Q: The target is an HPt domain-containing protein from Thiocapsa: MSVSNHISNKQIIDERVLQDIRDLMEADFPGLVERFIVDAGSLLDEIEDALAQDDAGRVHRAAHTLKASSASLGASALSECAKAFETMGRSGHLDGAADQFATAREQYRLVTELLEQRLRDAHPNIPSQD

The starting nanobody, numbered sequentially along its chain, is: QVQLQESGGGLVQAGGSLRLSCAASGRTFDDYNMGWYRQAPGKERELVATILFDDEAFYADSVRGRFTIARDNAKNTVYLQMNSLNPEDTAVYYCNAFGLEDDSNDVEDYWGQGTQVTVSS

Predicted complex (target, then binder):
Amino acid sequence: MSVSNHISNKQIIDERVLQDIRDLMEADFPGLVERFIVDAGSLLDEIEDALAQDDAGRVHRAAHTLKASSASLGASALSECAKAFETMGRSGHLDGAADQFATAREQYRLVTELLEQRLRDAHPNIPSQD
Amino acid sequence: QVQLQESGGGLVQAGGSLRLSCAASGRTFDDYNMGWYRQAPGKERELVATILFDDEAFYADSVRGRFTIARDNAKNTVYLQMNSLNPEDTAVYYCNAFGLEDDSNDVEDYWGQGTQVTVSS
């Protein structure tokens, strides 16, 4: 998996950033995480649709937001994926976007799993939902 | 080349107010998360206020209601308005910017050199 070698030098989650936000937010942290998961998923859906329509402007705008929101929780690898789409959208050159999107979707899955684990670890009395 | 420069610190009586400024140069930070940390003598540095890329702001419980963080992207500057100061607020205050560099694949931390706030009883 060629892209994974590049991404493997980055943390799925930067623990310092996430811990600082968790410590600041306290009781509000679960809401922030849940909002991020929903919003990031929607932004990826927007990027996918924009790619299918060859709409570089929409790719750029959705990727910009995903890059910033991912970075705010320390989701460095996902933020890096979003930066790649932001660059493609800004330049109008969408070559290779389909492979990059598969990588971004996998990073979203990994980030979501780790964040949900952190919610369970911080609040062990909250029932797991499957 | 990228710099964060704090100003506005000083000595103030308990109950007083100060406004800290953090001027950024070398790049724009409008899509970065900006924050104020503080470090009192003998203590670890702590995040006390942050303003996210979408201008949503969050505060530590110890300062909520007294401190306000604000961002002015046109001036590439973030502010911390500190009201109702007490001696426990005495610390060096640091500006921080956190985000992904355009020219690298690393998440970047930027820190100012700090500004001293001293609140006398």

A: Plausible as they may seem, all the structures and binding effects here are computed, not measured.

Q: Suppose someone swapped in E56I. Would that be an upgrade for binding?

A: No, a predicted downgrade. Glu56, in the binder's CDR2, forms a salt bridge with target Arg35. Isoleucine cannot pair with that charge, which may be why the design has no reliable placement on the target.

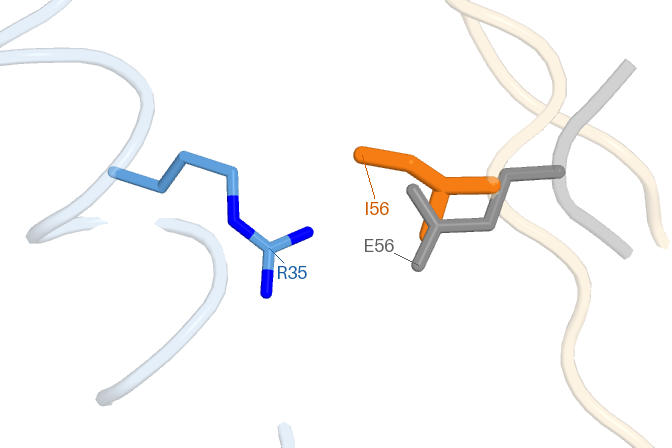
E56I beside target Arg35, with the old side chain gray, the new one orange and the target blue. Throughout, dashed lines are the polar contacts of just the one model drawn; only those that persist from model to model count as bonds in the text.

Q: Is D31Y, in CDR1, bad news for binding?

A: Yes, it's predicted to be bad news. Binder Asp31 rests against target His64 and pairs with Lys67. Tyrosine trades the charge for a bulky ring, plausibly a poor exchange beside a lysine, and the binding arrangement becomes uncertain.

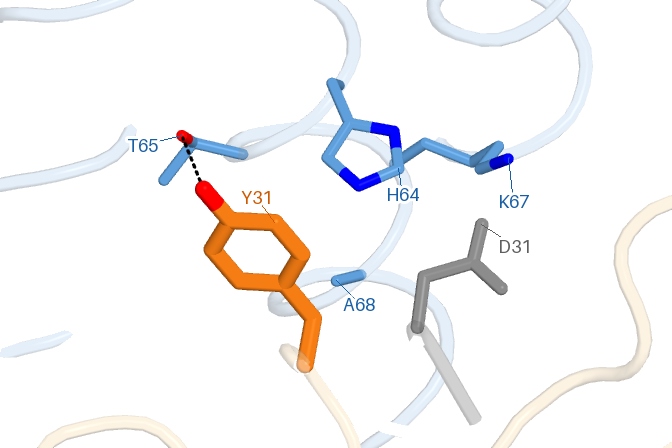
D31Y with target His64, Thr65, Lys67 and Ala68.

Q: If you tried N33E, what outcome would you anticipate?

A: A predicted decline. Asn33, in CDR1, lies against target Ser72. Glutamate may be too long or too charged for that spot, though there is no trustworthy structure to check.

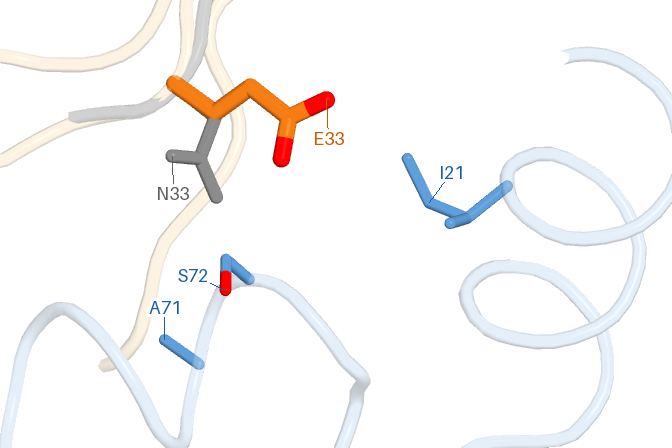
N33E laid onto the earlier design's pose, with target Ile21, Ala71 and Ser72.

Q: Does Y59F improve binding, or is it a liability?

A: Neither; it's predicted to be neutral. Tyr59, in CDR2, only grazes target Leu24, so its hydroxyl may matter little. The design's placement is doubtful, however, and the parent sequence stays.

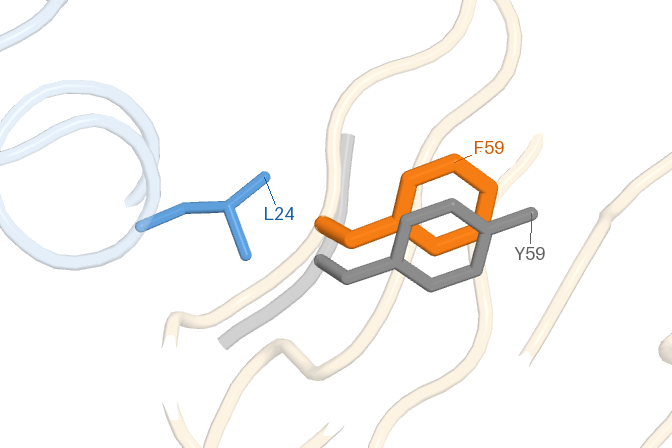
Y59F near target Leu24.

Q: Could N105D weaken the interaction?

A: Unlikely; predicted binding stays similar. Asn105, in CDR3, touches and hydrogen-bonds to target Glu80, whereas aspartate sets like charges side by side. The binder shifts: its Asp31 gains a hydrogen bond to target His64 but nears the acidic Glu86, and its Tyr37 settles against Asp20. Gains and losses may cancel, and the substitution is not kept.

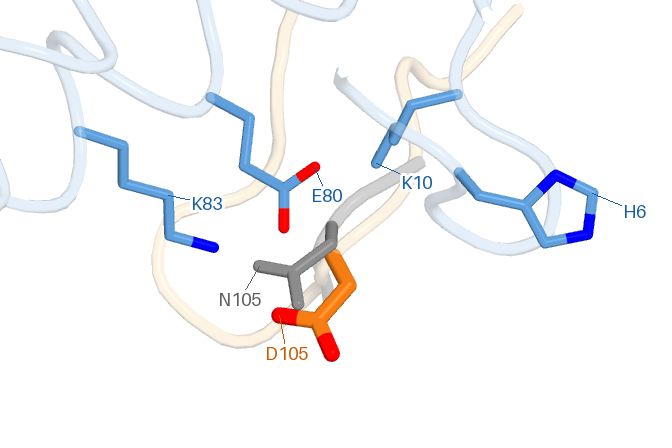
N105D with target His6, Lys10, Glu80 and Lys83.

Q: Would D31M together with S104M be an upgrade?

A: No, a computed downgrade. Methionine cannot reproduce binder Asp31's salt bridge to target Lys67. Ser104, in CDR3, makes a backbone hydrogen bond with target Lys83, whose fate is unclear because no dependable complex emerges. The result echoes D31Y, but either substitution could be responsible.

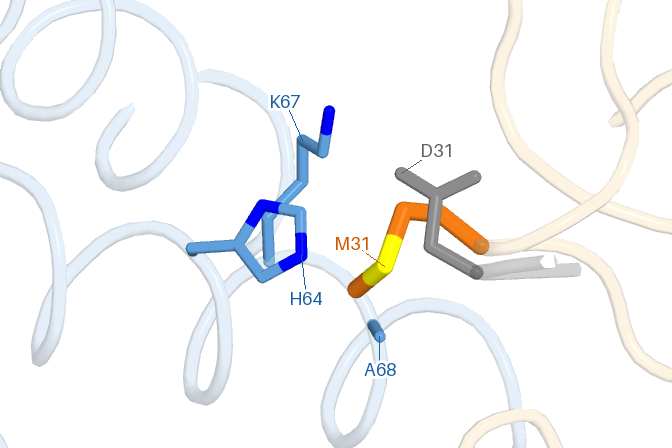
D31M with target His64, Lys67 and Ala68.

Q: Is V107L bad news for binding?

A: No, the prediction is good news. Val107, in CDR3, contacts target Ser76, while the longer leucine also reaches Ala71 and Gly74. Those small residues seem to leave room for extra hydrophobic bulk. Elsewhere, binder Asn33 gains a hydrogen bond to target Ser72's backbone, and binder Phe53 meets Thr65. This becomes the parent sequence.

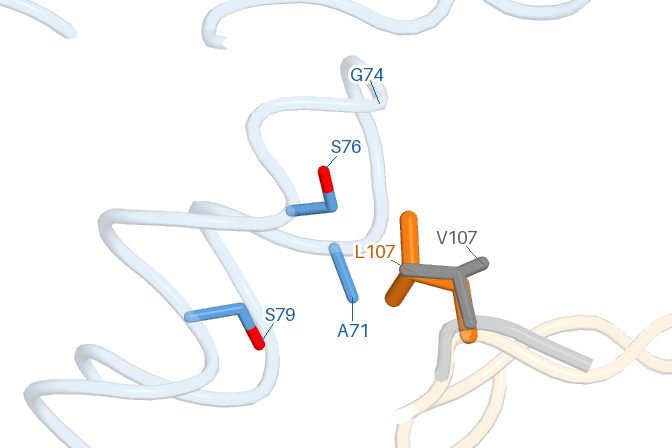
V107L with target Ala71, Gly74, Ser76 and Ser79.

Q: What would you anticipate from D54Y?

A: A decline in predicted binding. In the parent sequence, CDR2's Asp54 forms a salt bridge with target Arg35. Tyrosine gives that up and merely brushes Ser69, apparently too little compensation.

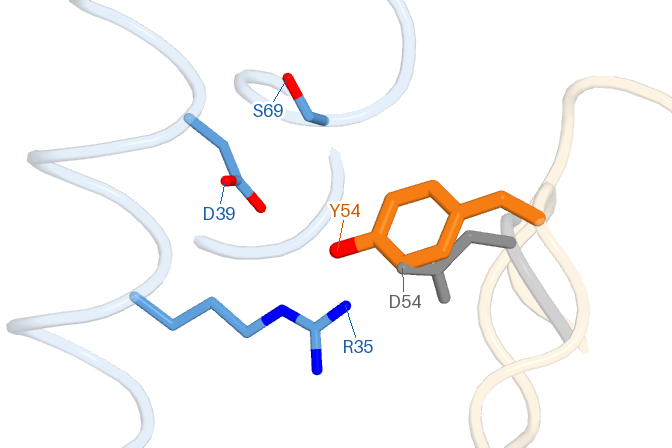
D54Y with target Arg35, Asp39 and Ser69.

Q: Does F53W help, or is it a liability?

A: It improves modelled binding. At this CDR2 position, both rings lie against target Thr65, Ala68 and Ser69. Tryptophan's broader face may cover them better, although the unchanged partners leave that unproven. Framework Tyr37 also gains a hydrogen bond to target Arg16. F53W joins the parent sequence.

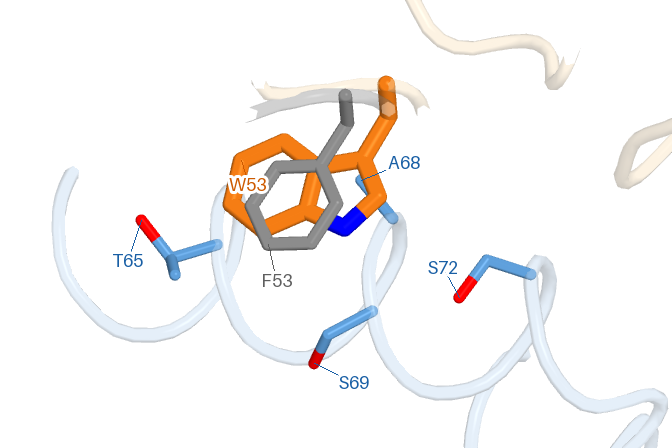
F53W with target Thr65, Ala68, Ser69 and Ser72.

Q: Could F58G combined with F98L weaken the interaction?

A: Unlikely; they are predicted to strengthen it. In CDR2, Phe58 leans on target Met25, whereas glycine only skims Leu24 and Met25. In CDR3, Leu98 keeps phenylalanine's contact with target Val17.

Binder Trp53 now reaches target Leu32. Binder Asn33 trades its packing and backbone bond at Ser72 for hydrogen bonds to that serine's side chain and Ala68's backbone, while binder Tyr37 loses Arg16. Removing bulk may let the binder settle differently, but neither substitution can be credited alone. Both are carried forward.

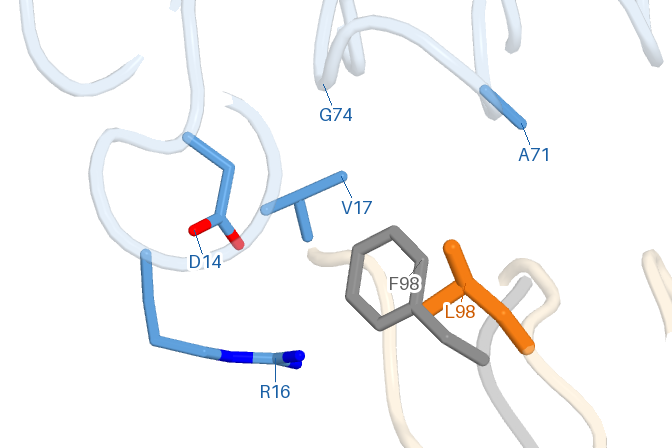
F98L with target Asp14, Arg16, Val17, Ala71 and Gly74.

Q: Suppose someone swapped in N33T and D106E. Is that an upgrade?

A: No, it's predicted to be a downgrade. Threonine touches target Ser72 but lacks binder Asn33's hydrogen bonds to Ala68 and Ser72. Binder Trp53 gains Ala68 but loses Arg35, Asp39 and Thr65, although binder Asp54 pairs with Arg35. Position 106, in CDR3, has no lasting contact either way, so N33T is the likelier cause, though it is not isolated.

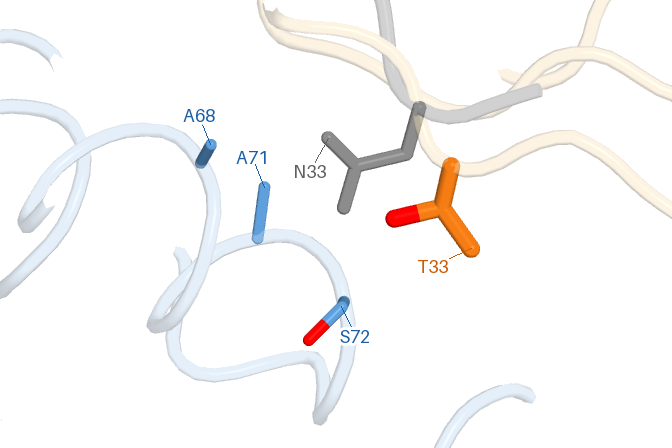
N33T with target Ala68, Ala71 and Ser72.

Q: Is N105L bad news?

A: No, neither good nor bad in the prediction. Leucine keeps binder Asn105's contact with target Glu80, adding Gln11 and a backbone hydrogen bond with Ser76. Binder Asp106 also bonds to Gln11. These extra contacts bring no evident benefit, so the parent sequence stands.

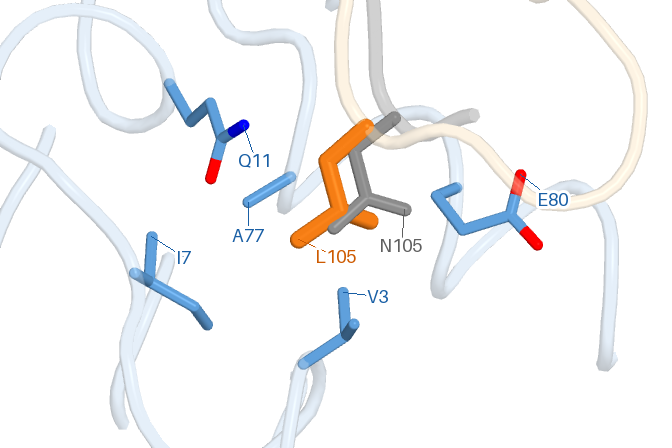
N105L with target Val3, Ile7, Gln11, Ala77 and Glu80.

Q: If you tried Y59N, what would you expect?

A: Essentially no predicted change. Like tyrosine, asparagine scarcely reaches target Leu24. The binder moves, its Asn33 returning to the earlier Ser72 contacts, its Thr50 meeting Leu24 and its Tyr37 losing a hydrogen bond to Asp20. Position 59 seems peripheral, and tyrosine stays.

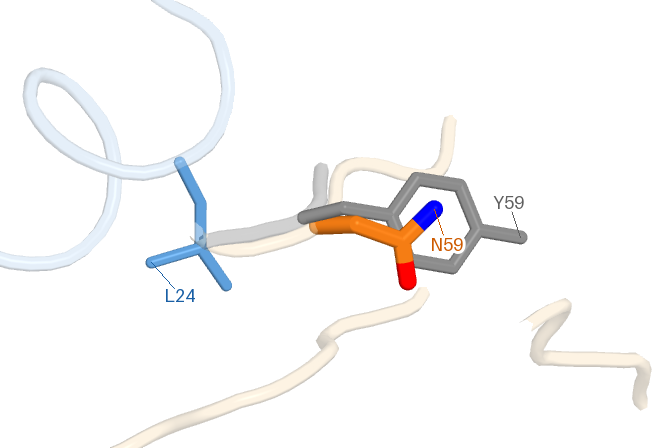
Y59N near target Leu24, with the old binder laid onto the new pose.

Q: Is A57T an improvement or a liability?

A: It's a predicted liability. Ala57, in CDR2, has no stable target contact, and threonine just grazes Met25. Binder Thr50 gains target Leu24, but binder Trp53 loses Leu32, and Asn33 reverts to its earlier Ser72 contacts. The branched side chain may disturb the loop, though Y59N alters Asn33 similarly without penalty.

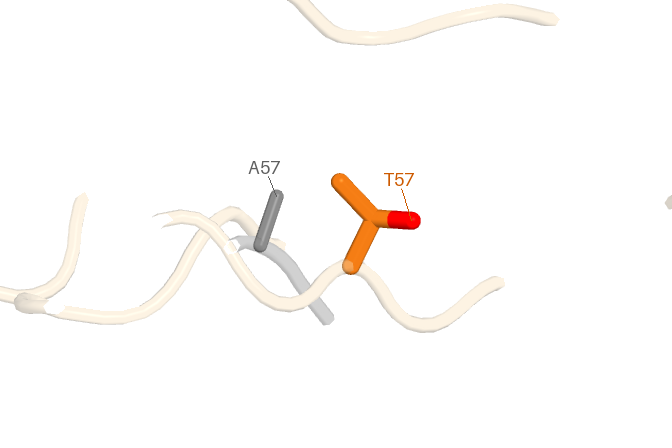
A57T, with no target residue close enough to be drawn.

Q: Could L107D weaken the interaction?

A: Yes, it is predicted to weaken it greatly. Binder Leu107 covers target Ala71, Gly74 and Ser76, while aspartate holds on to nothing. Burying a charge there is probably costly. The binder shifts, losing hydrogen bonds to target Ala68 and Asp20, and new salt bridges to Arg35 and Glu26 do not rescue it.

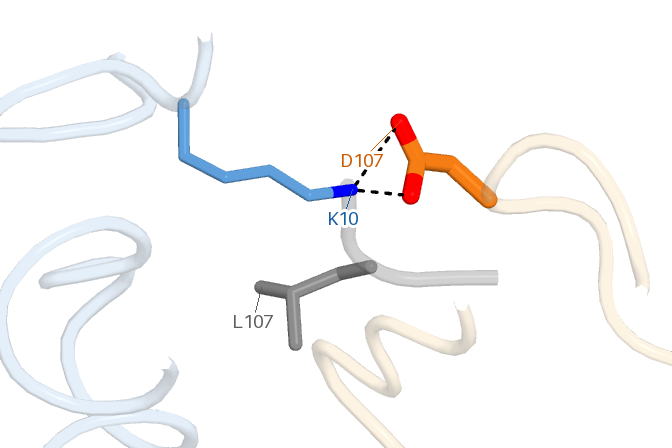
L107D with target Lys10, the old binder laid onto the new pose.

Q: Would G58D be an upgrade?

A: No, a large predicted downgrade, with no credible docking arrangement. Binder Gly58 sits at the edge of target Leu24 and Met25. Since phenylalanine was accommodated here earlier, the trouble is probably charge beside hydrophobic residues more than size alone.

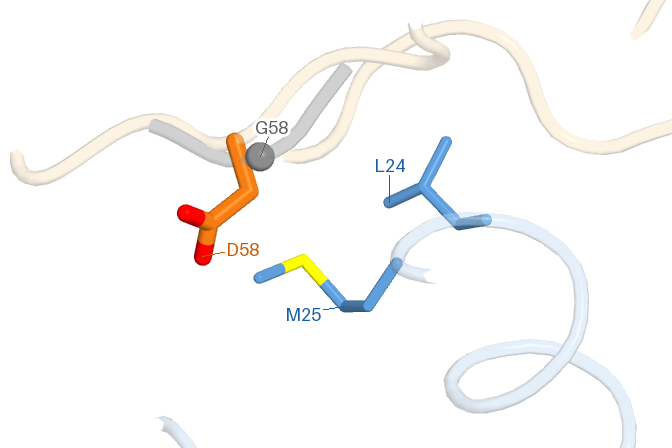
G58D with target Leu24 and Met25.

Q: Is L52V bad news for binding?

A: Yes, very bad news in the prediction. Leu52, in CDR2, only lightly touches target Ile21 and Leu32, and the shorter valine brushes Ser72 instead. Binder Thr50 gains Leu24, but Trp53 loses target Arg35, Asp39 and Thr65. Leucine may therefore matter by positioning the neighboring tryptophan.

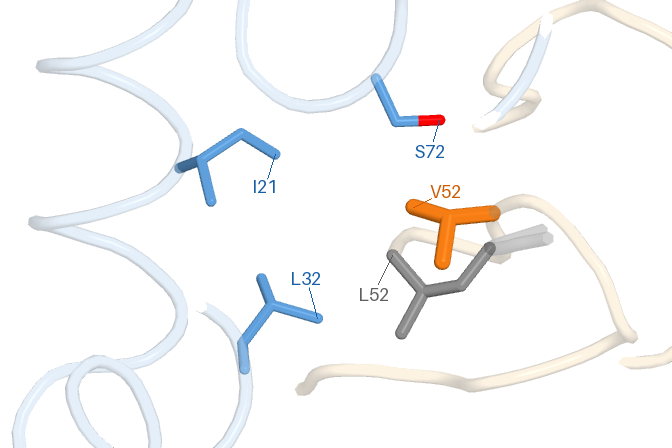
L52V with target Ile21, Leu32 and Ser72.

Q: What would you anticipate from N33D with E56M?

A: A steep predicted decline. Binder Asp33 still bonds to target Ser72, but lacks the amide that can donate a hydrogen bond to Ala68's backbone. Binder Met56 trades the Arg35 salt bridge for contact with Met25. Despite some added packing elsewhere, binder Trp53 loses target Leu32, Arg35 and Phe36. Either substitution, or both, could be to blame.

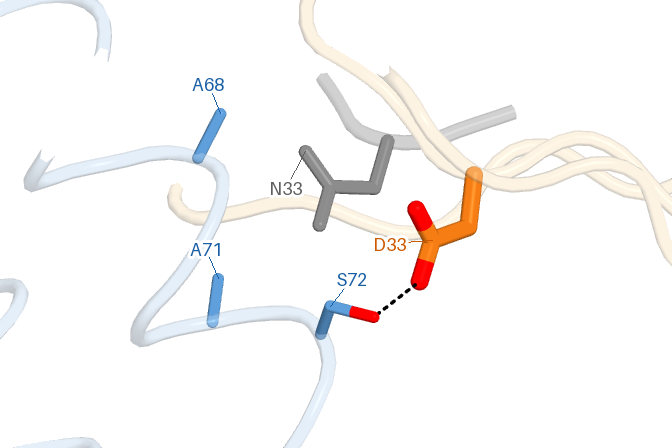
N33D with target Ala68, Ala71 and Ser72.

Q: Which design is best overall?

A: The one carrying F53W, F58G, F98L and V107L, with a confidently modelled interface and far better predicted binding than the start: QVQLQESGGGLVQAGGSLRLSCAASGRTFDDYNMGWYRQAPGKERELVATILWDDEAGYADSVRGRFTIARDNAKNTVYLQMNSLNPEDTAVYYCNALGLEDDSNDLEDYWGQGTQVTVSS

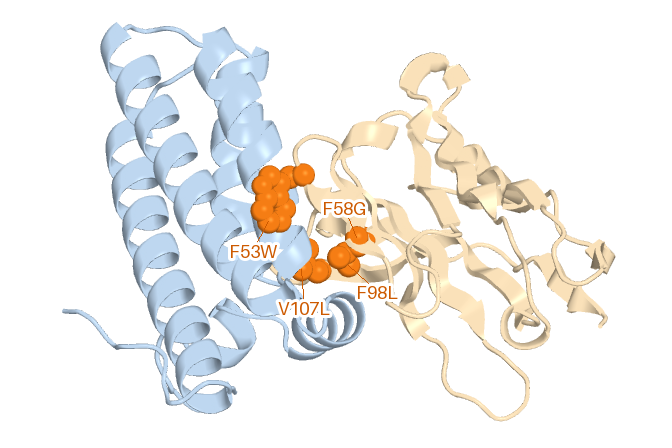
The whole final complex, with the target pale blue, the binder pale orange and side chains that differ from the start as orange spheres.

Q: What does this target want from a binder?

A: The predictions favor well-fitted hydrophobic side chains supported by specific polar contacts. Binder Trp53 spans target Leu32, Arg35, Phe36, Thr65, Ser69 and Ser72 and hydrogen-bonds to Asp39, apparently helped by Leu52 beside it. Leucine at 107 suits the target's Ala71, Gly74 and Ser76 patch. Leu98, against target Val17, and Gly58 are favored as a pair.

They also favor neutral Asn33 facing target Ala68 and Ser72, and acidic residues at binder positions 31 and 56 for target Lys67 and Arg35. Binder Asp102 and Asp109 pair with Lys83 and Arg16, though neither is varied here. Positions 59 and 105 look tolerant.

The changes to avoid, by these predictions, are aspartate at 58 or 107, valine at 52, threonine at 57, tyrosine at 54, an acid at 33 and loss of the charge at 31 or 56.